Researcher: This site on a bacterial DUF488 domain-containing protein mixes oily and aromatic side chains with polar groups on helices and loops. How does a minibinder cover the former while satisfying the latter?

The target is MKLFTIGFSGKSAEEFFNLLTRNNIQKVIDIRLNNKSQLAGFTNIKHFPYFLKLHGIKYEHNKLFFPTEELLKNYKNKKITWEEYENIFLNLLKERKIEDKININDFENAVLLCSEKTADKCHRRLSAEYLKKFFNIEIIHL

The starting binder is SEEYLNKLTLFYNKIDYFFKRQELDVVEKLYKGEEIEEEDEEYAKEALEAYGDNMEERIEELREEIRELEYKIKELEEILQ

Folding the sequences together gives this model.
């Protein structure tokens, strides 16, 4: 099955929603710790579910995939490297036993959402790769 | 239909315009040292954390993006009227 990821930074609303519809996305799984940021613009929780609904797309805010406040703060403040962030976050998913708490079929035609422009230094990639260890997944970064 | 696609494009360009105008207002006030309205205090805090020393650069980016959106919106409104 295909598992999509997407970031909104550097994308217009037009670009973003076109990517979702062209790939037949039926659900956004928001894995951001903070979905209320005003800088998120059209992806702020105040508006985003409505824009998704216009395209028949469901919204879910899934805390199983959140970084902790401390982890995110330490990375943003440069107290840890990306490699350290990566190891801590992957251990967090393991400790949460997310593979036992999800139904993988709920991720079909879904997209994991975070803010970063590219997936390479984003927990959306780490989350997708973690799930690929347990399920037959093809990862597509939009 | 071509008309439907143009209306959808106009809708999202207006949405992009709205959010970029909101951000520019806050970031310009921060850069100029102007008083921030109570309802924008959280937004201002986020902008300070995100941009810091790069506020002038961000302002220039926003102004350019807004100008491009204004042209596109005007063109689409003329087509649809």
């Amino acid at each position: 099955m295909k598992l999509f990821t997407i970031g909104f930074s550097g994308k217009s609303a037009e670009e973003f929603f076109n990517l979702l519809t062209r790939n037949n996305i039926q659900k956004v799984i928001d894995i951001r710790l903070n979905n209320k940021s005003q800088l998120a613009g059209f992806t702020n929780i105040k508006h985003f579910p409505y824009f998704l609904k216009l395209h028949g797309i469901k919204y879910e805010h899934n805390k199983l995939f959140f970084p902790t406040e401390e982890l995110l703060k330490n990375y943003k403040n440069k107290k840890i490297t990306w490699e350290e962030y990566e190891n801590i976050f992957l251990n967090l998913l393991k400790e949460r036993k997310i593979e036992d708490k999800i139904n993988i079929n709920d991720f079909e035609n879904a997209v994991l959402l975070c803010s970063e422009k590219t997936a390479d230094k984003c927990h959306r990639r780490l989350s997708a790769e973690y799930l690929k260890k347990f399920f037959n997944i093809e990862i597509i970064h939009l | 239909s071509e008309e439907y696609l143009n209306k959808l494009t106009l809708f999202y360009n207006k949405i992009d315009y709205f959010f970029k105008r909101q951000e520019l207002d806050v970031v310009e006030k921060l850069y100029k040292g102007e008083e921030i309205e109570e309802e924008d205090e959280e937004y201002a805090k986020e902008a300070l954390e995100a941009y810091g020393d790069n506020m002038e650069e961000r302002i220039e980016e926003l102004r350019e993006e807004i100008r491009e959106l204004e042209y596109k919106i005007k063109e689409l409104e003329e087509i649809l009227q």

Modeller: Its first helix lies across the target's helices and loops, and its second meets the target loop from S37 to L39. All structures and outcomes here are computed, with no experimental backing.

Researcher: In the first trial, how do Y12K and E46I alter the interaction?

Modeller: It is predicted to be greatly diminished, with no reliable bound arrangement. Binder Y12 lies against target A13, E14 and F17 and hydrogen-bonds to H55, while binder E46 hydrogen-bonds to the S37 loop. Lysine lacks the ring and isoleucine the polar tip, so either could be responsible.

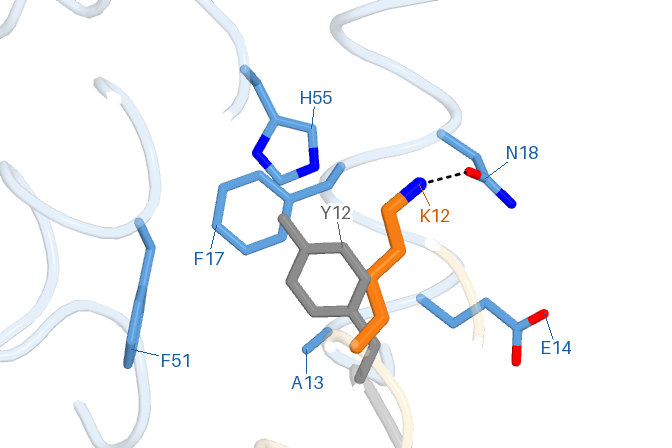
Y12K near target F17 and H55, with the old side chain gray, the new orange and target residues blue. These views use one predicted model apiece and draw its polar contacts as dashes; the text follows the consensus of the predictions, so the two can differ.

Researcher: How does I15A with D16Q fare against the baseline?

Modeller: Far worse in the prediction, which cannot place it confidently. Alanine shortens binder I15, which touches target F51. Glutamine lengthens and neutralizes binder D16, which hydrogen-bonds to the target's A13 backbone. Their effects are inseparable here.

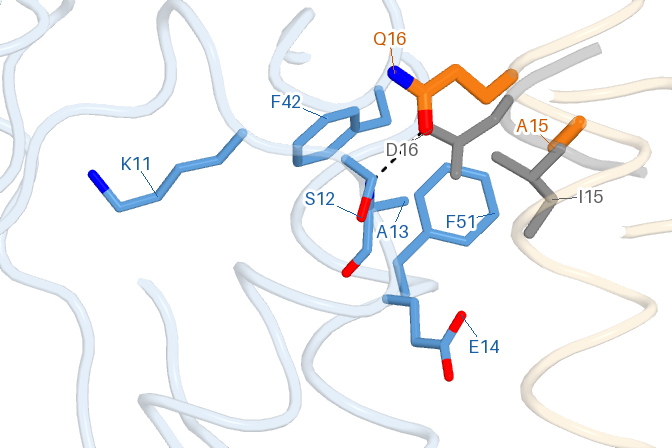
I15A and D16Q near target S12, A13 and F51.

Researcher: Verdict on Y43L?

Modeller: Predicted beneficial, and it becomes the baseline. On the second helix, leucine keeps tyrosine's contacts with target Q38 and L39, while binder E42 and E46 gain packing against Q38. The smaller side chain may let its neighbors settle closer.

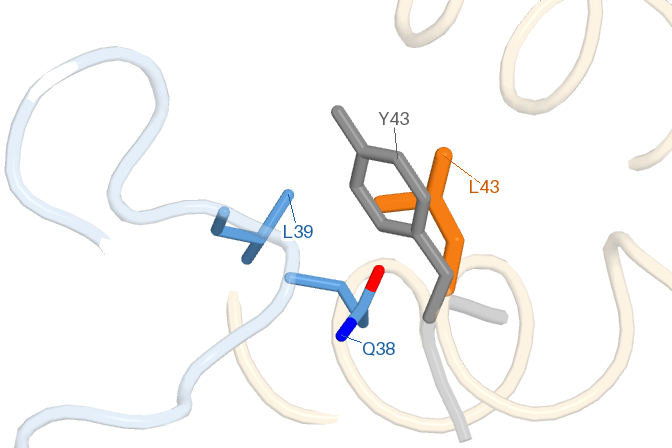
Y43L beside target Q38 and L39.

Researcher: Is E42D with E46Q an improvement?

Modeller: No, a large predicted step backward. The shorter binder D42 loses hold of target Q38, whereas Q46 keeps glutamate's contacts and adds a hydrogen bond to the target's L39 backbone. Lost reach or lost charge might matter, but the contacts hardly explain so large a drop.

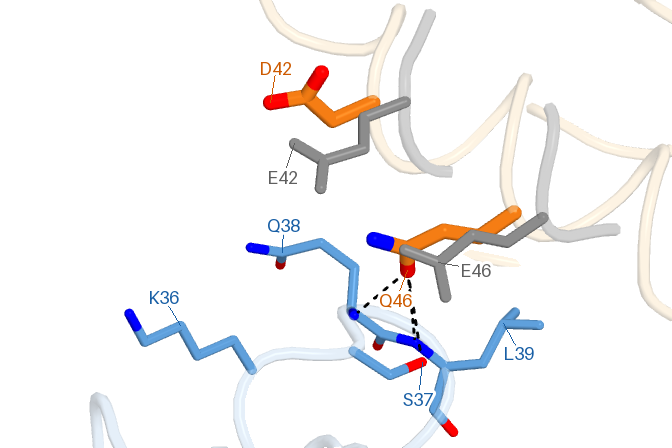
E42D and E46Q by target S37, Q38 and L39.

Researcher: What is the expected effect of F19V with E23D?

Modeller: Much weaker binding is expected, and no dependable placement emerges. Binder F19 rests on target G41, F42 and H47, and binder E23 on L39. Both replacements are shorter and may fall short of those loops.

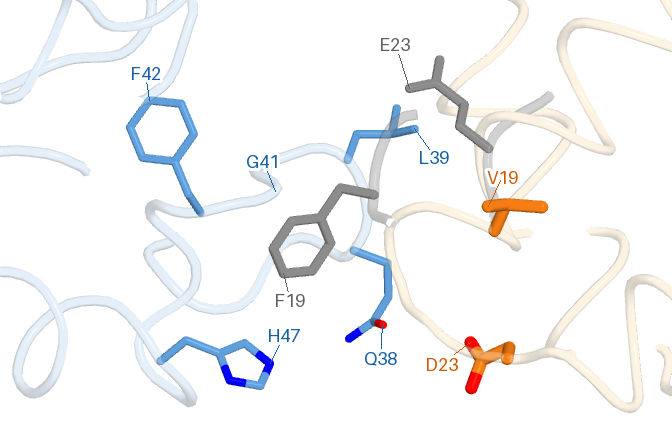
F19V and E23D, overlaid on the earlier design's pose, near target L39, F42 and H47.

Researcher: How does A47V alter the interaction?

Modeller: It is predicted to stay about the same. Either residue on the second helix only grazes target L39, so the extra bulk apparently buys nothing. The baseline keeps alanine.

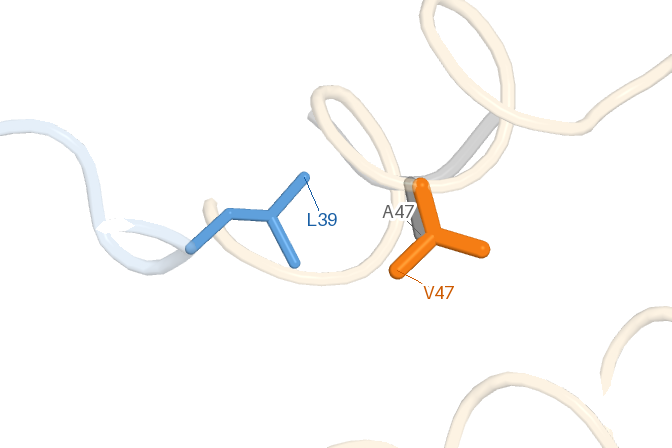
A47V beside target L39.

Researcher: How does F11N with F19R fare?

Modeller: Far worse, with no trustworthy complex predicted. Binder F11 covers target F51 and L54, and binder F19 covers the loop around F42. Exchanging both rings for polar groups plausibly sacrifices nonpolar burial, though neither replacement is isolated.

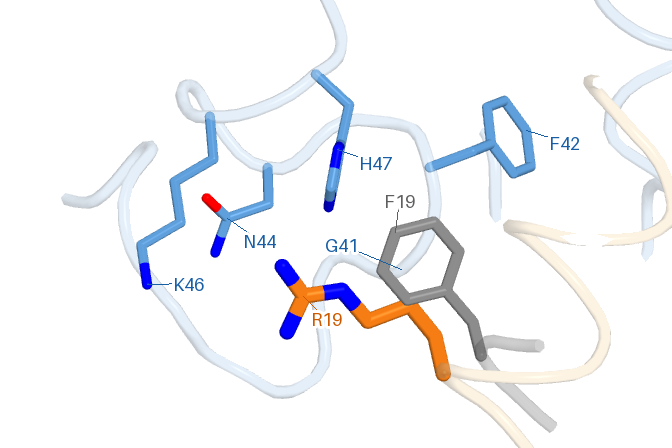
F19R near target G41, F42 and H47.

Researcher: Verdict on E46D alone?

Modeller: Predicted detrimental. Aspartate keeps the hydrogen bond to the target's Q38 backbone but loses the one to S37, along with packing on both residues. Binder E42 also leaves Q38, although binder Y51 gains target L39. The charge is unchanged, so glutamate's length probably matters.

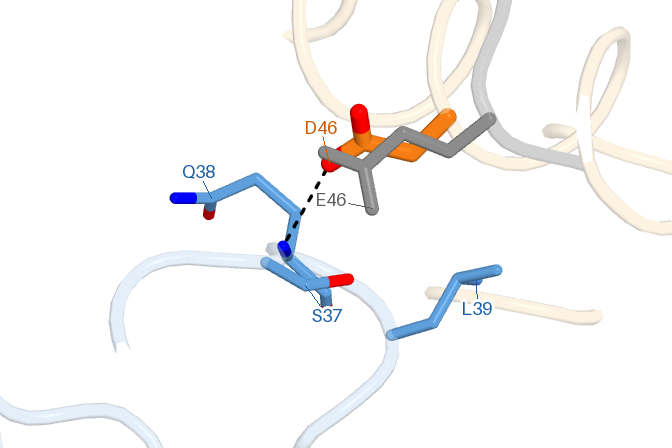
E46D beside target S37, Q38 and L39.

Researcher: Is T9S with Q22R an improvement?

Modeller: Yes, a large predicted one, and both join Y43L in the baseline. On the first helix, S9 hydrogen-bonds to target E14, where threonine only packed. Binder R22 hydrogen-bonds to target Q38, where glutamine had no consistent partner. Arginine's reach may help, but the credit cannot be divided.

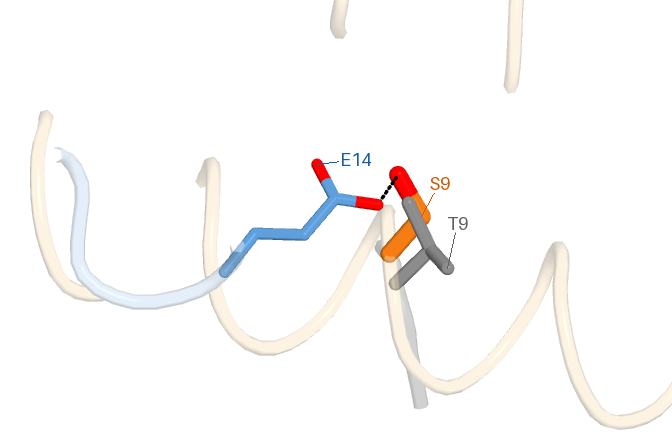
T9S beside target E14.

Researcher: What is the expected effect of F19S?

Modeller: Binding is expected to fall sharply. Serine merely brushes target G41 and leaves F42 and H47. Farther along the helix, binder L8, F11 and Y12 lose contact with target H55, L54 and E14, respectively. This single replacement suggests that the ring steadies the whole helix.

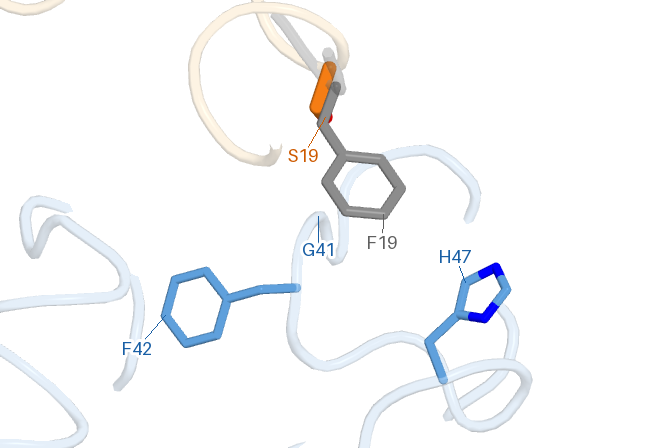
F19S near target G41, F42 and H47.

Researcher: How does L43M alter the interaction?

Modeller: The prediction is essentially unaltered. Methionine keeps target Q38 but gives up L39, so this position seems to tolerate another medium-sized nonpolar side chain. Leucine stays.

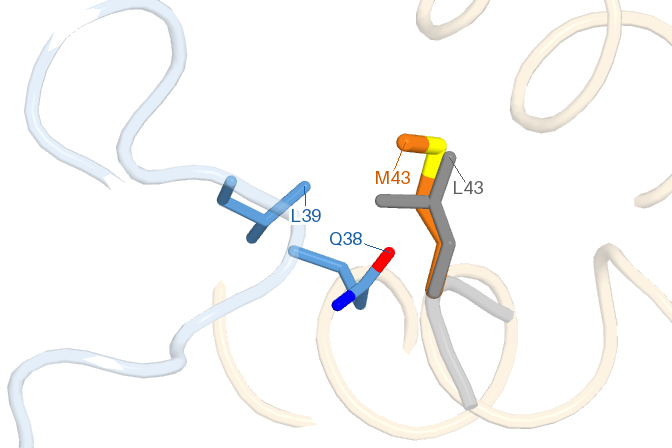
L43M beside target Q38 and L39.

Researcher: How does N13M with E23K fare?

Modeller: Far worse, as modelled. Methionine cannot make binder N13's hydrogen bond to target E14, and binder L8 loses target H55. Binder K23 still packs on target L39 and adds a hydrogen bond to its backbone. The lost bond or the reversed charge could outweigh that gain.

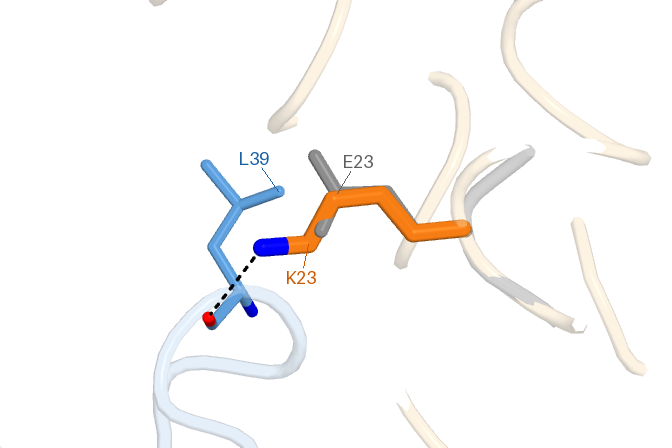
E23K beside target L39.

Researcher: Verdict on F19V with A47I?

Modeller: Predicted strongly detrimental, without a convincing bound position. Valine removes the binder's ring from target F42 and H47, and isoleucine enlarges a residue at the fringe of target L39. The serine result makes the missing ring a likely cause, but isoleucine may contribute.

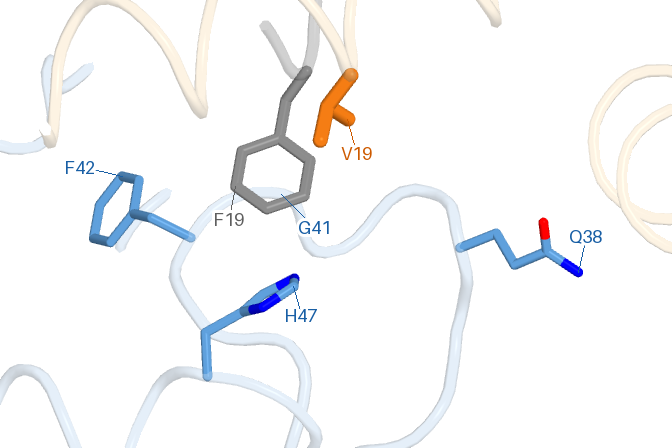
F19V near target G41, F42 and H47.

Researcher: Is F11E with D16E an improvement?

Modeller: No, it is predicted to be a major step backward, and its placement is uncertain. Binder E11 brings charge to the position facing nonpolar target F51 and L54. Binder E16 keeps aspartate's charge but may be too long beside the target's A13 backbone. Either might be enough.

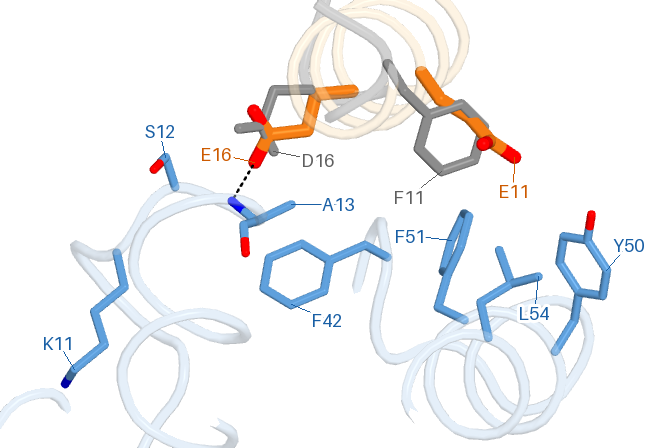
F11E and D16E near target A13, F51 and L54.

Researcher: What is the expected effect of D16L with E46Q?

Modeller: Much poorer binding is expected, with no clear docking arrangement. Leucine's side chain cannot reproduce binder D16's hydrogen bond to target A13. Glutamine kept its contacts with the target's S37 loop earlier, yet that variant also ranked far lower, so blame remains open.

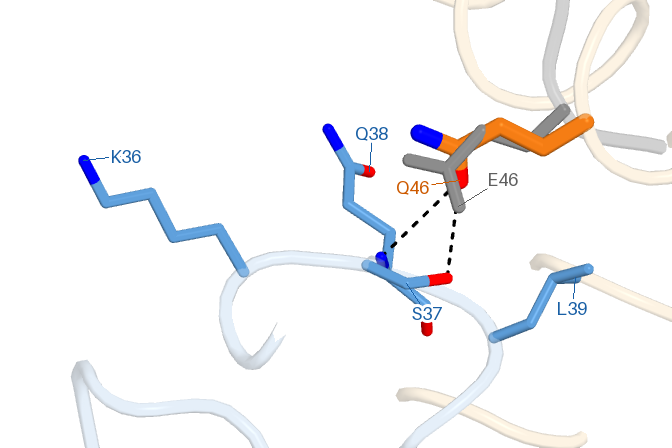
E46Q near target S37, Q38 and L39.

Researcher: How does Y12E alter the interaction?

Modeller: It is predicted to be greatly diminished. Glutamate still touches target F17 and hydrogen-bonds to H55, but loses A13, E14 and F51. Binder N13 loses its bond to target E14, and binder D16 leaves S12. Gains elsewhere, including a salt bridge from binder K72 to target E14, do not compensate. Tyrosine's broad ring apparently matters beyond its hydrogen bond.

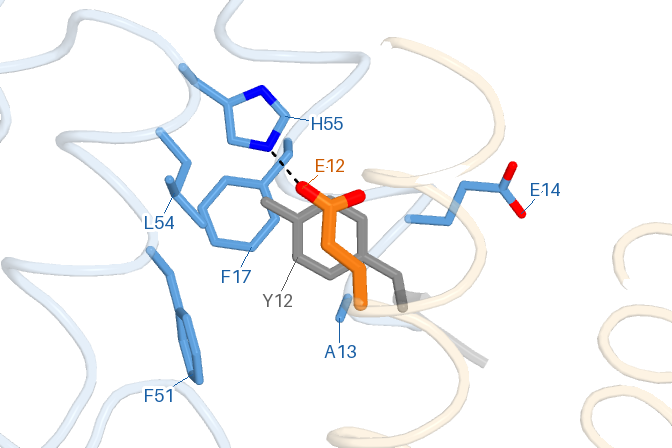
Y12E among target E14, F17, F51 and H55.

Researcher: Which design is best overall?

Modeller: The one carrying T9S, Q22R and Y43L, which has a confidently predicted interface and ranks far above the start.

Its sequence is SEEYLNKLSLFYNKIDYFFKRRELDVVEKLYKGEEIEEEDEELAKEALEAYGDNMEERIEELREEIRELEYKIKELEEILQ

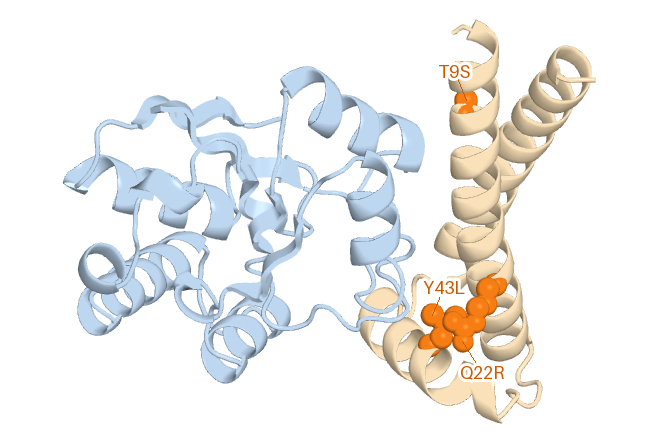
The final complex, with the target pale blue, the binder pale orange and side chains differing from the start as orange spheres.

Researcher: What does this target want from a binder?

Modeller: The predictions favor aromatic rings on the first helix, at Y12 against target F17, F51 and H55, and at F19 against target G41, F42 and H47. On the second helix, they favor E46, long enough to bond to both target S37 and Q38, and leucine or methionine at 43.

Evidence from paired replacements is less direct. It supports nonpolar binder F11 and I15 over target F51, a short D16 at the target's A13 backbone, S9 and N13 bonding to target E14, and R22 reaching target Q38. Avoid trading the rings for small or charged side chains, or shortening binder E46, and expect little from valine at binder position 47.